Side-chain changes in an antibody Fv designed against an HMA domain

The target was an HMA domain-containing protein from Liquorilactobacillus.

Target sequence: MEQEKVVISGMKCSGCVDKVQNSFQKLAGVSDVKVSLADKQAVFNGHASLAELNTALAGTHYHAEKIID

Starting Fv, numbered sequentially along its heavy (H:) and light (L:) chains: VH: QVQLQQSGAELMKPGASVKISCKATGYTFTKYDIEWVKQRPGHGLEWIGEITPRYDLTHYNEKFKGKATFTADKSSNTAYMQLSSLTSEDSAVYYCARFGASEDDGGQYWGQGTSVTVSS VL: DIKMTQSPSSMYASLGERVTITCKASQDVRGFVNWFQQKPGKSPKTLIYRTSNLKDGVPSRFSGSGSGQDYSLTISSLEYEDMGIYYCLQYYDAVVTFGSGTKLEIK

This is the structural model for those sequences.
């Protein structure tokens, strides 16, 4: 199972979590998206580049900053 | 009890830089963002931006990019904001604050404010 | 950015009067609205967080309500110590925005 963790800037509340999760769930090749406000991270199965992640966040003030692990 | 203790008032000359500190106590420093806010009479309150100490990540309001720079020292639980190339428009009271929570909204906490006066 | 439209900009009220201050957001902010009070020369003091939660140490005469785009702060029976400027803020969006303030004076 390929899993990626992405640091997300700009999240301050649980509503922010929902917005990020909904945006990433639409990406091809990505599944089981889980967003943590406490960790400032999204975790998902599959693969996406920072460019693809930030395209999915277009029109928001949230940014995918780096992929970790 | 959460406390944000800011450094004291600054009297500055135009063109100088100033660095304001915000020492956090009463909570786990790396679990919450520190917000910075500017207040001037007649201009209301303006959000300057925030720092995420856990990842050393910054997010600036576009209006303040190039003016403000945020840093944090996790060993001393202190956030800093540097204002560069000071002008009279930078004369204001500056607050650090915590608006959200990592687990829960928890309420909002404010520092006592730091007055910056830029002489003409 | 989400605009917070606060009203009224100022008001006079009598001791014991019920006071209501409103903020309208330019879009749904899902209850992520805080209210704070600022007295002349003092730092902000949080009253209400996340729409309706009373911050510890704040008198129970303060309450908050609202949903979606429409939020209000109510003081059930005005006291002299309640003079000051009241602000809302939203933190639903990454860019935090504030109401323009309501100056409350006692006649």
């Amino acid at each position: 199972m390929e899993q990626e963790k992405v640091v997300i800037s700009g999240m301050k509340c649980s509503g922010c979590v929902d917005k990020v999760q909904n945006s990433f769930q639409k990406l091809a090749g990505v599944s089981d998206v889980k967003v943590s406000l406490a960790d400032k991270q999204a975790v998902f199965n599959g693969h996406a580049s920072l460019a693809e992640l930030n395209t999915a966040l277009a029109g928001t003030h949230y940014h995918a900053e780096k992929i970790i692990d | 009890q959460v406390q944000l203790q800011q450094s004291g008032a600054e009297l500055m000359k135009p063109g100088a830089s100033v660095k304001i500190s915000c020492k956090a106590t009463g909570y786990t420093f790396t679990k919450y963002d520190i917000e910075w806010v500017k207040q001037r009479p007649g201009h209301g309150l303006e959000w300057i931006g925030e720092i995420t100490p856990r990842y050393d990540l910054t997010h600036y309001n576009e209006k303040f990019k190039g003016k403000a720079t945020f840093t944090a020292d996790k060993s001393s639980n202190t956030a800093y904001m540097q204002l560069s190339s000071l002008t009279s428009e930078d004369s204001a009271v500056y607050y650090c604050a915590r608006f959200g929570a990592s687990e829960d909204d928890g309420g909002q906490y404010w520092g006592q404010g730091t007055s910056v006066t830029v002489s003409s | 950015d989400i605009k917070m439209t606060q009203s009224p900009s100022s008001m006079y009220a009598s001791l014991g009067e019920r006071v209501t201050i409103t903020c309208k957001a330019s879009q749904d902010v899902r209850g992520f609205v805080n209210w704070f009070q600022q007295k002349p020369g003092k730092s902000p003091k949080t009253l209400i967080y996340r729409t309706s939660n009373l911050k510890d140490g704040v008198p129970s005469r303060f309450s908050g309500s609202g949903s979606g785009q429409d939020y209000s702060l109510t003081i059930s029976s005005l006291e002299y110590e309640d003079m000051g400027i009241y602000y809302c803020l939203q933190y639903y969006d990454a860019v935090v925005t504030f109401g323009s303030g309501t100056k409350l004076e006692i006649k």

Every structure, and every gain, loss or tie in binding, was estimated by computation rather than measured.

The first trial made H:p.Ser102Gly and H:p.Gly107Ser, which, from what the model said, likely had no effect on binding. In CDR-H3, H:Ser102 had rested against target Ala38, whereas glycine only grazed target Leu37. H:107 made no lasting contact in either form. The serine's contact seemed dispensable, and the starting design remained the current lead.

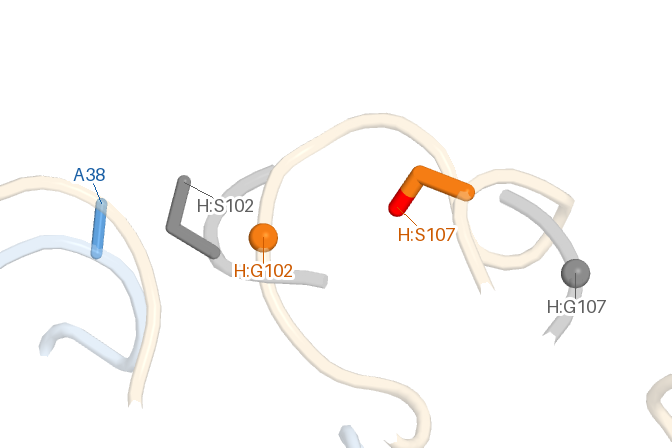
H:p.Ser102Gly and H:p.Gly107Ser are shown with target Ala38, with old side chains gray, new ones orange and target residues blue. Dashes in these pictures mark polar contacts in a single prediction; the text goes by what most predictions agree on, which may be fewer bonds.

The predicted affinity conferred by H:p.His59Arg, L:p.Thr51Ala and L:p.Val95Tyr exceeded that of the current lead. In CDR-H2, H:His59 had only brushed target Gly10 and His61. The longer arginine lay against target Ser9 and Gly10 and hydrogen-bonded to Ser9 and the His61 backbone, a plausible source of the gain. L:Tyr95 touched target His61 as valine had, and L:51 stayed clear of the target. All three changes were carried forward.

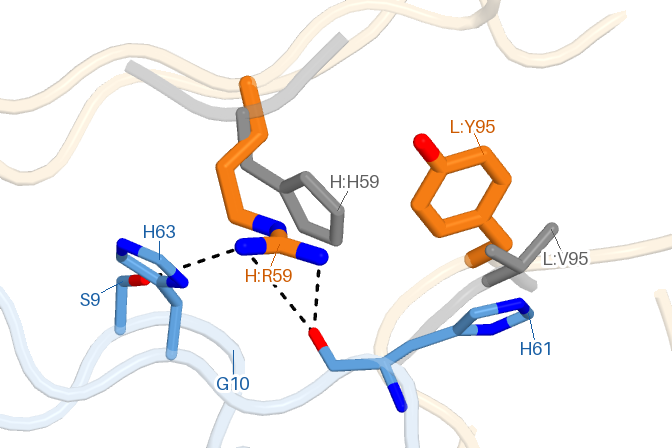
H:p.His59Arg and L:p.Val95Tyr are shown with target Ser9, Gly10, His61 and His63.

Per the run, H:p.Arg54Lys appeared neutral for predicted binding. Lysine kept this CDR-H2 position's salt bridge to target Asp39 but lost arginine's packing against it, suggesting that either positive side chain would serve. Arginine was retained.

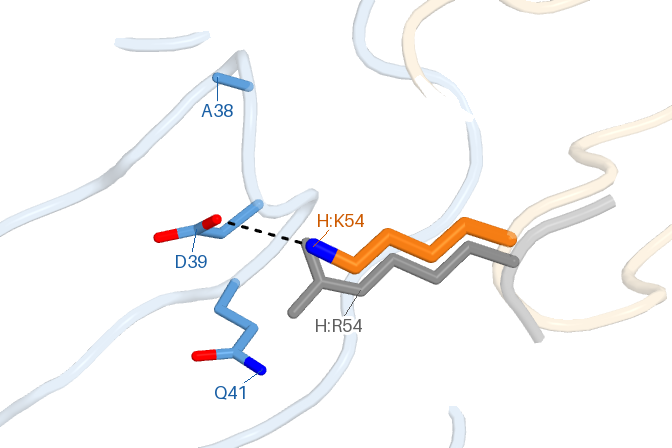
H:p.Arg54Lys is shown with target Ala38, Asp39 and Gln41.

In the model, L:p.Tyr95Gly likely diminished binding. L:Tyr95 had leaned on target His61, and with glycine the complex could not be placed reliably. Glycine may have loosened CDR-L3, whose neighboring residues held the target around Lys12 and His61. The change was dropped.

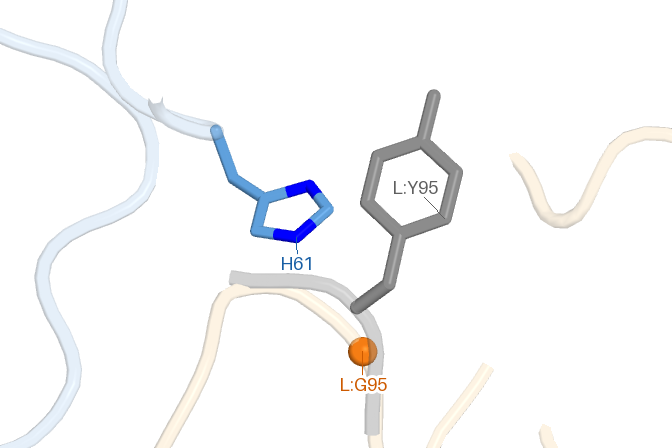
L:p.Tyr95Gly is shown with target His61.

The predicted affinity with L:p.Arg30Gly about equaled that of the current lead. CDR-L1 lost its salt bridge to Asp18 on the target's helix, and H:Thr52 lost contact with target Lys40. Salt bridges exposed to water often contribute little, which might explain the tolerance. The current lead stood.

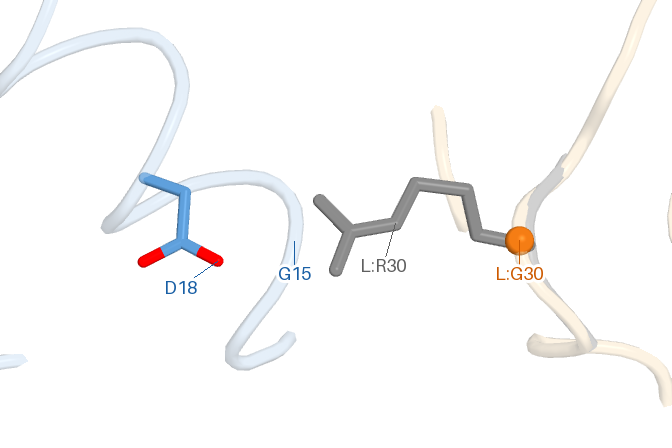
L:p.Arg30Gly is shown with target Gly15 and Asp18.

Together, H:p.Arg59Glu, H:p.Glu103Leu and L:p.Val96Ala appeared to compromise predicted binding, and none was kept. H:Arg59 had bonded to target Ser9 and His61, L:Val96 had pressed against target Lys12, and H:Glu103 had had no regular partner. No dependable arrangement emerged. Glutamate cannot donate arginine's hydrogen bonds and alanine covers less surface than valine, so either could have contributed.

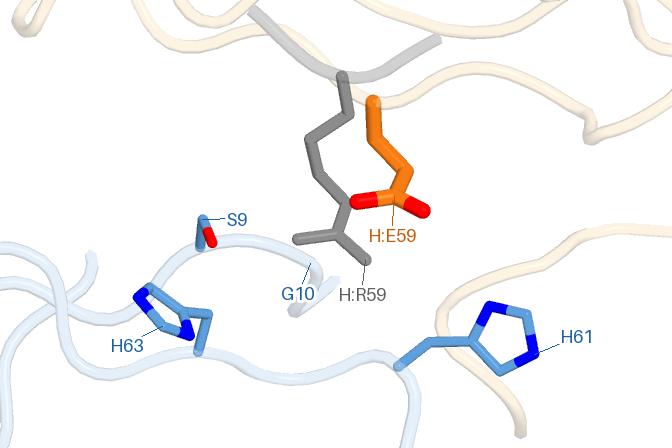
H:p.Arg59Glu is shown with target Ser9, Gly10, His61 and His63.

By the model's account, H:p.Leu57Tyr, L:p.Tyr91Phe and L:p.Asp93Leu likely weakened binding. The original residues had met target Glu65, Lys12 with Cys13, and His61, respectively. Leucine could not reproduce the hydrogen bond from L:Asp93 to target His61, but the new complex was too uncertain to separate this from added bulk at H:57 or the missing hydroxyl at L:91. The set was discarded.

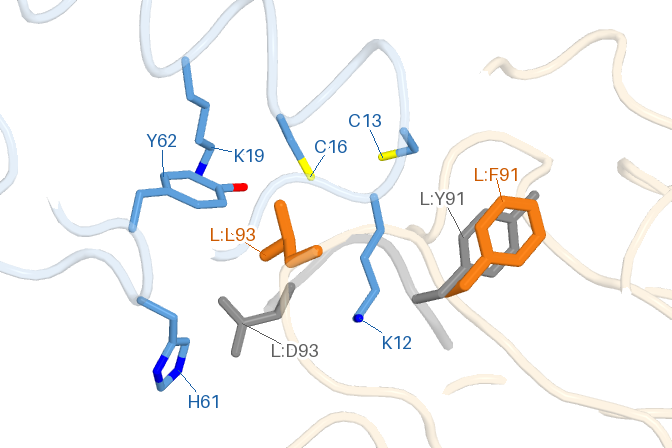
L:p.Asp93Leu and L:p.Tyr91Phe are shown with target Lys12, Cys13, Cys16, Lys19, His61 and Tyr62.

The computed affinity conferred by H:p.Ser102Val and L:p.Arg30Ile roughly matched that of the current lead. Valine settled against target Ala38, where serine in this background had only skimmed Leu37, while isoleucine gave up the bridge to target Asp18. Both positions again seemed permissive, although opposing effects might have canceled. Neither change was adopted.

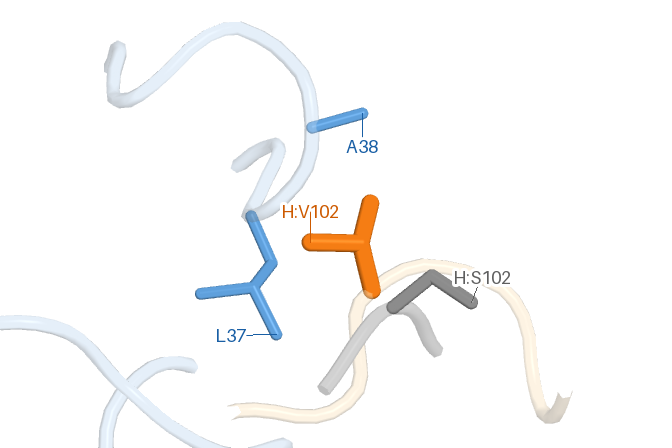
H:p.Ser102Val is shown with target Leu37 and Ala38.

The reversion L:p.Tyr95Val appeared neutral in the prediction. Valine still touched target His61, although H:Arg59 lost both hydrogen bonds and came near the like-charged target Lys12. The contacts did not explain the tie, but it suggested that tyrosine was not essential to the earlier gain. Tyrosine stayed.

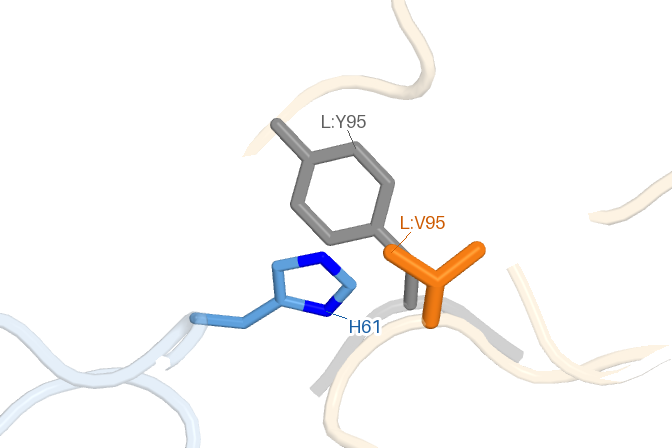
L:p.Tyr95Val is shown with target His61.

From what the model said, L:p.Arg30Ala and L:p.Tyr95Phe likely left binding unchanged, and the current lead stood. Alanine lost the bridge to target Asp18, and phenylalanine made no lasting contact with target His61. Since tyrosine, valine and phenylalanine were all tolerated at L:95, glycine's penalty more plausibly reflected loop flexibility than a missing contact.

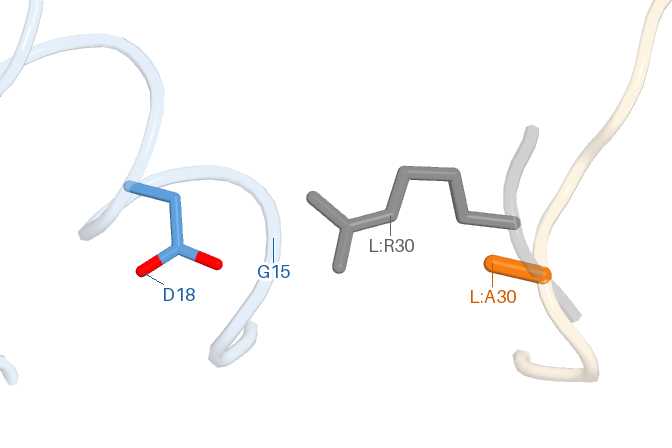
L:p.Arg30Ala is shown with target Gly15 and Asp18.

The predicted affinity conferred by H:p.Gly100Met and H:p.Ser102Gly surpassed that of the current lead. H:Gly100 had scarcely reached target Lys12, whereas methionine lay against target Lys12, Leu37 and Lys40. Its flexible, nonpolar side chain suited leucine and the hydrocarbon stems of the lysines. H:Gly102 lost serine's faint contact, so methionine was the likelier contributor, though it was not tested alone. Both changes entered the current lead.

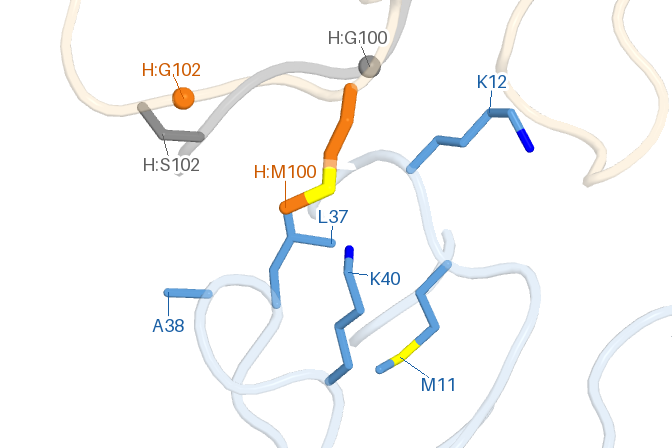
H:p.Gly100Met and H:p.Ser102Gly are shown with target Met11, Lys12, Leu37, Ala38 and Lys40.

Per the run, H:p.Thr52Glu, H:p.Tyr55Leu and L:p.Asp93Asn appeared to compromise predicted binding severely. In CDR-H2, H:Tyr55 had covered target Val7 and Lys40 while hydrogen-bonding to Gln41 and the Asp39 backbone. H:Thr52 had also touched target Lys40, and L:Asp93 had bonded to target His61. No trustworthy complex was obtained. Leucine lacks both ring and hydroxyl, but the three effects could not be separated, and the set was dropped.

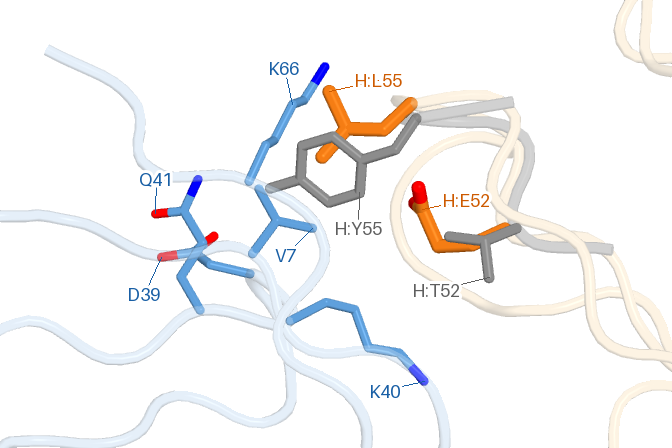
H:p.Tyr55Leu and H:p.Thr52Glu are shown with target Val7, Asp39, Lys40, Gln41 and Lys66.

In the model, H:p.Tyr55Asn and L:p.Tyr91Phe likely diminished binding greatly, leaving the Fv's placement uncertain. Asparagine can form hydrogen bonds but was probably too short to span the target's strands as H:Tyr55 had. The hydroxyl removed from L:Tyr91, beside target Lys12 and Cys13, may also have mattered. Both tyrosines were retained.

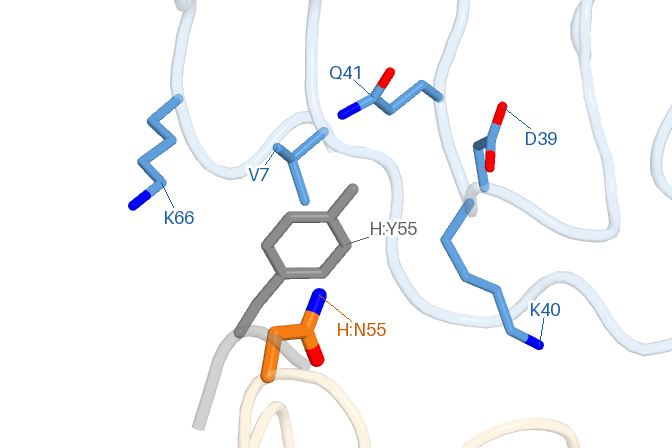
H:p.Tyr55Asn is shown with target Val7, Asp39, Lys40, Gln41 and Lys66.

The predicted affinity with H:p.Tyr55Phe and H:p.Arg59Asn trailed that of the current lead. Phenylalanine still covered target Val7 and Lys40 but lost both of tyrosine's hydrogen bonds. Asparagine only grazed target Gly10 and His61, without arginine's bond to the latter. Backbone bonds from H:Ala101 to target Lys12 and from L:Tyr92 to target Lys19 also vanished. Lost polar anchoring at either changed position could explain the decline, and neither change was kept.

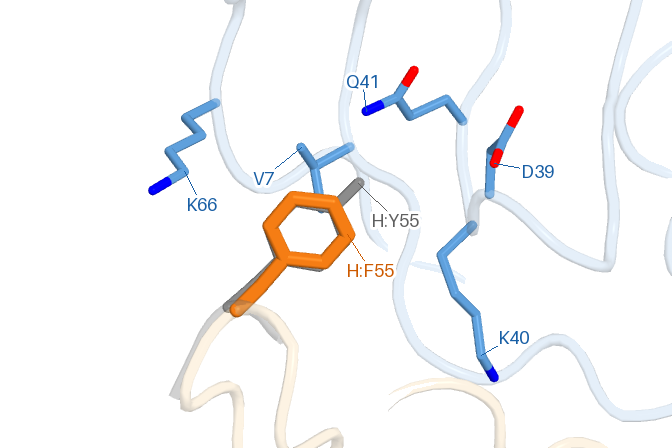
H:p.Tyr55Phe is shown with target Val7, Asp39, Lys40, Gln41 and Lys66.

The pair H:p.Asp33Glu and H:p.Arg59Lys appeared to impair predicted binding. The longer glutamate preserved the CDR-H1 salt bridge to target Lys40, while lysine left target Ser9, Gly10 and His61 for a bridge to Glu65. H:Arg54 gained packing against target Asp39, but H:Thr52 and H:Met100 lost target Lys40, and H:Ala101 lost its backbone bond to target Lys12. Conserving charge apparently did not conserve fit, and the pair was rejected.

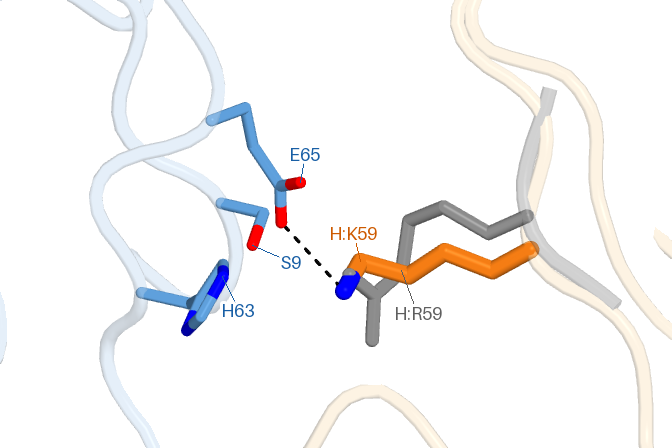
H:p.Arg59Lys is shown with target Ser9, His63 and Glu65, with the old binder overlaid on the new pose.

By the model's account, H:p.Tyr55Trp, L:p.Phe32Tyr and L:p.Tyr92Lys likely weakened binding sharply, and no reliable arrangement was found. L:Phe32 had covered target Cys13, Ser14 and Gly15, and L:Tyr92 had lain against target Gly15 and Lys19. Lysine might have repelled Lys19, the larger rings might have crowded their sites, and tryptophan lacked the hydroxyl of H:Tyr55. None was carried forward.

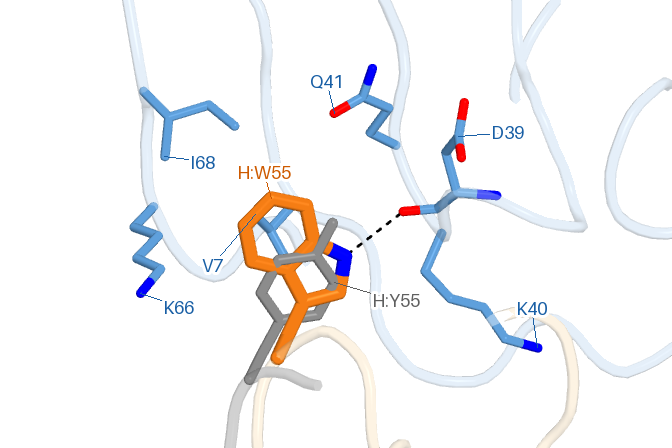
H:p.Tyr55Trp is shown with target Val7, Asp39, Lys40, Gln41, Lys66 and Ile68.

The predicted affinity conferred by H:p.Ala101Glu far exceeded that of the current lead. Glutamate kept alanine's backbone bond to target Lys12, added packing against Cys13 and hydrogen-bonded to the Ser14 backbone, while H:Arg59 lost contact with target Gly10. Ser14 lay at the start of a helix, where free backbone amides and partial positive charge welcome a carboxylate. Such capping plausibly explained the gain from this single change, which joined the current lead.

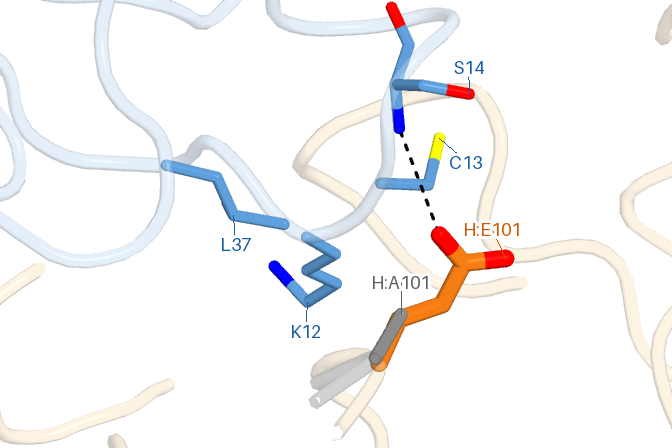
H:p.Ala101Glu is shown with target Lys12, Cys13, Ser14 and Leu37.

Per the run, L:p.Phe32Trp and L:p.Asp93His appeared to compromise predicted binding heavily. Tryptophan kept target Cys13 and Gly15 but lost Ser14, and histidine bonded to target Lys19 instead of His61. H:Arg59 lost its bond to target Ser9 and approached the positive Lys12, while L:Arg30 and L:Tyr92 lost their bonds to target Asp18 and Lys19, respectively. These scattered losses suggested a shifted interface, and both changes were discarded.

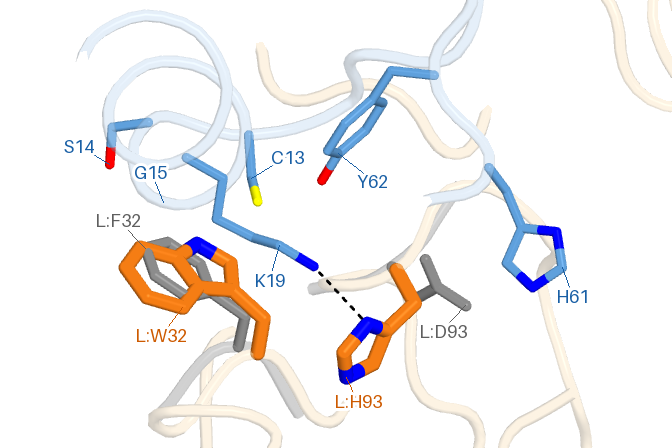
L:p.Phe32Trp and L:p.Asp93His are shown with target Cys13, Ser14, Gly15, Lys19, His61 and Tyr62.

The best design overall thus carried H:p.His59Arg, H:p.Gly100Met, H:p.Ala101Glu, H:p.Ser102Gly, L:p.Thr51Ala and L:p.Val95Tyr. It was predicted to bind far better than the starting Fv, with moderate confidence in its interface.

Final sequence: VH: QVQLQQSGAELMKPGASVKISCKATGYTFTKYDIEWVKQRPGHGLEWIGEITPRYDLTRYNEKFKGKATFTADKSSNTAYMQLSSLTSEDSAVYYCARFMEGEDDGGQYWGQGTSVTVSS VL: DIKMTQSPSSMYASLGERVTITCKASQDVRGFVNWFQQKPGKSPKTLIYRASNLKDGVPSRFSGSGSGQDYSLTISSLEYEDMGIYYCLQYYDAYVTFGSGTKLEIK

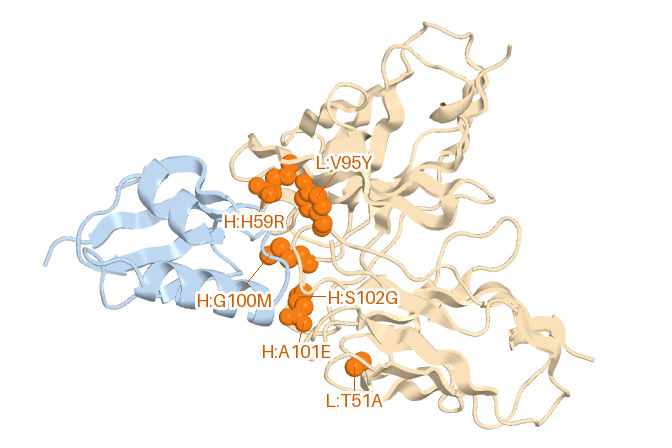
The whole final complex is shown with the target pale blue, the binder pale orange and side chains differing from the start as orange spheres.

The predictions favored a binder that surrounded target Lys12 and the adjoining helix start. The clearest preference was for glutamate at H:101, bonding to the target Ser14 backbone. Combined changes also supported a flexible nonpolar side chain at H:100 against target Lys12, Leu37 and Lys40, arginine at H:59 reaching target Ser9 and His61, and tyrosine at H:55 supplying both ring and hydroxyl. H:Asp33 and H:Glu50 paired with target Lys40 and Lys12, although the latter pairing was never probed.

On the light chain, the predictions favored keeping the aromatic L:Phe32, L:Tyr91 and L:Tyr92 over the target's loop and helix, and L:Asp93 beside target His61. L:30 and H:102 tolerated variety, and H:54 accepted either arginine or lysine. Glycine at L:95 was to be avoided, as were replacements of H:Tyr55, H:Arg59 or L:Asp93 and larger rings at L:32, although these latter warnings rested on changes made in combination.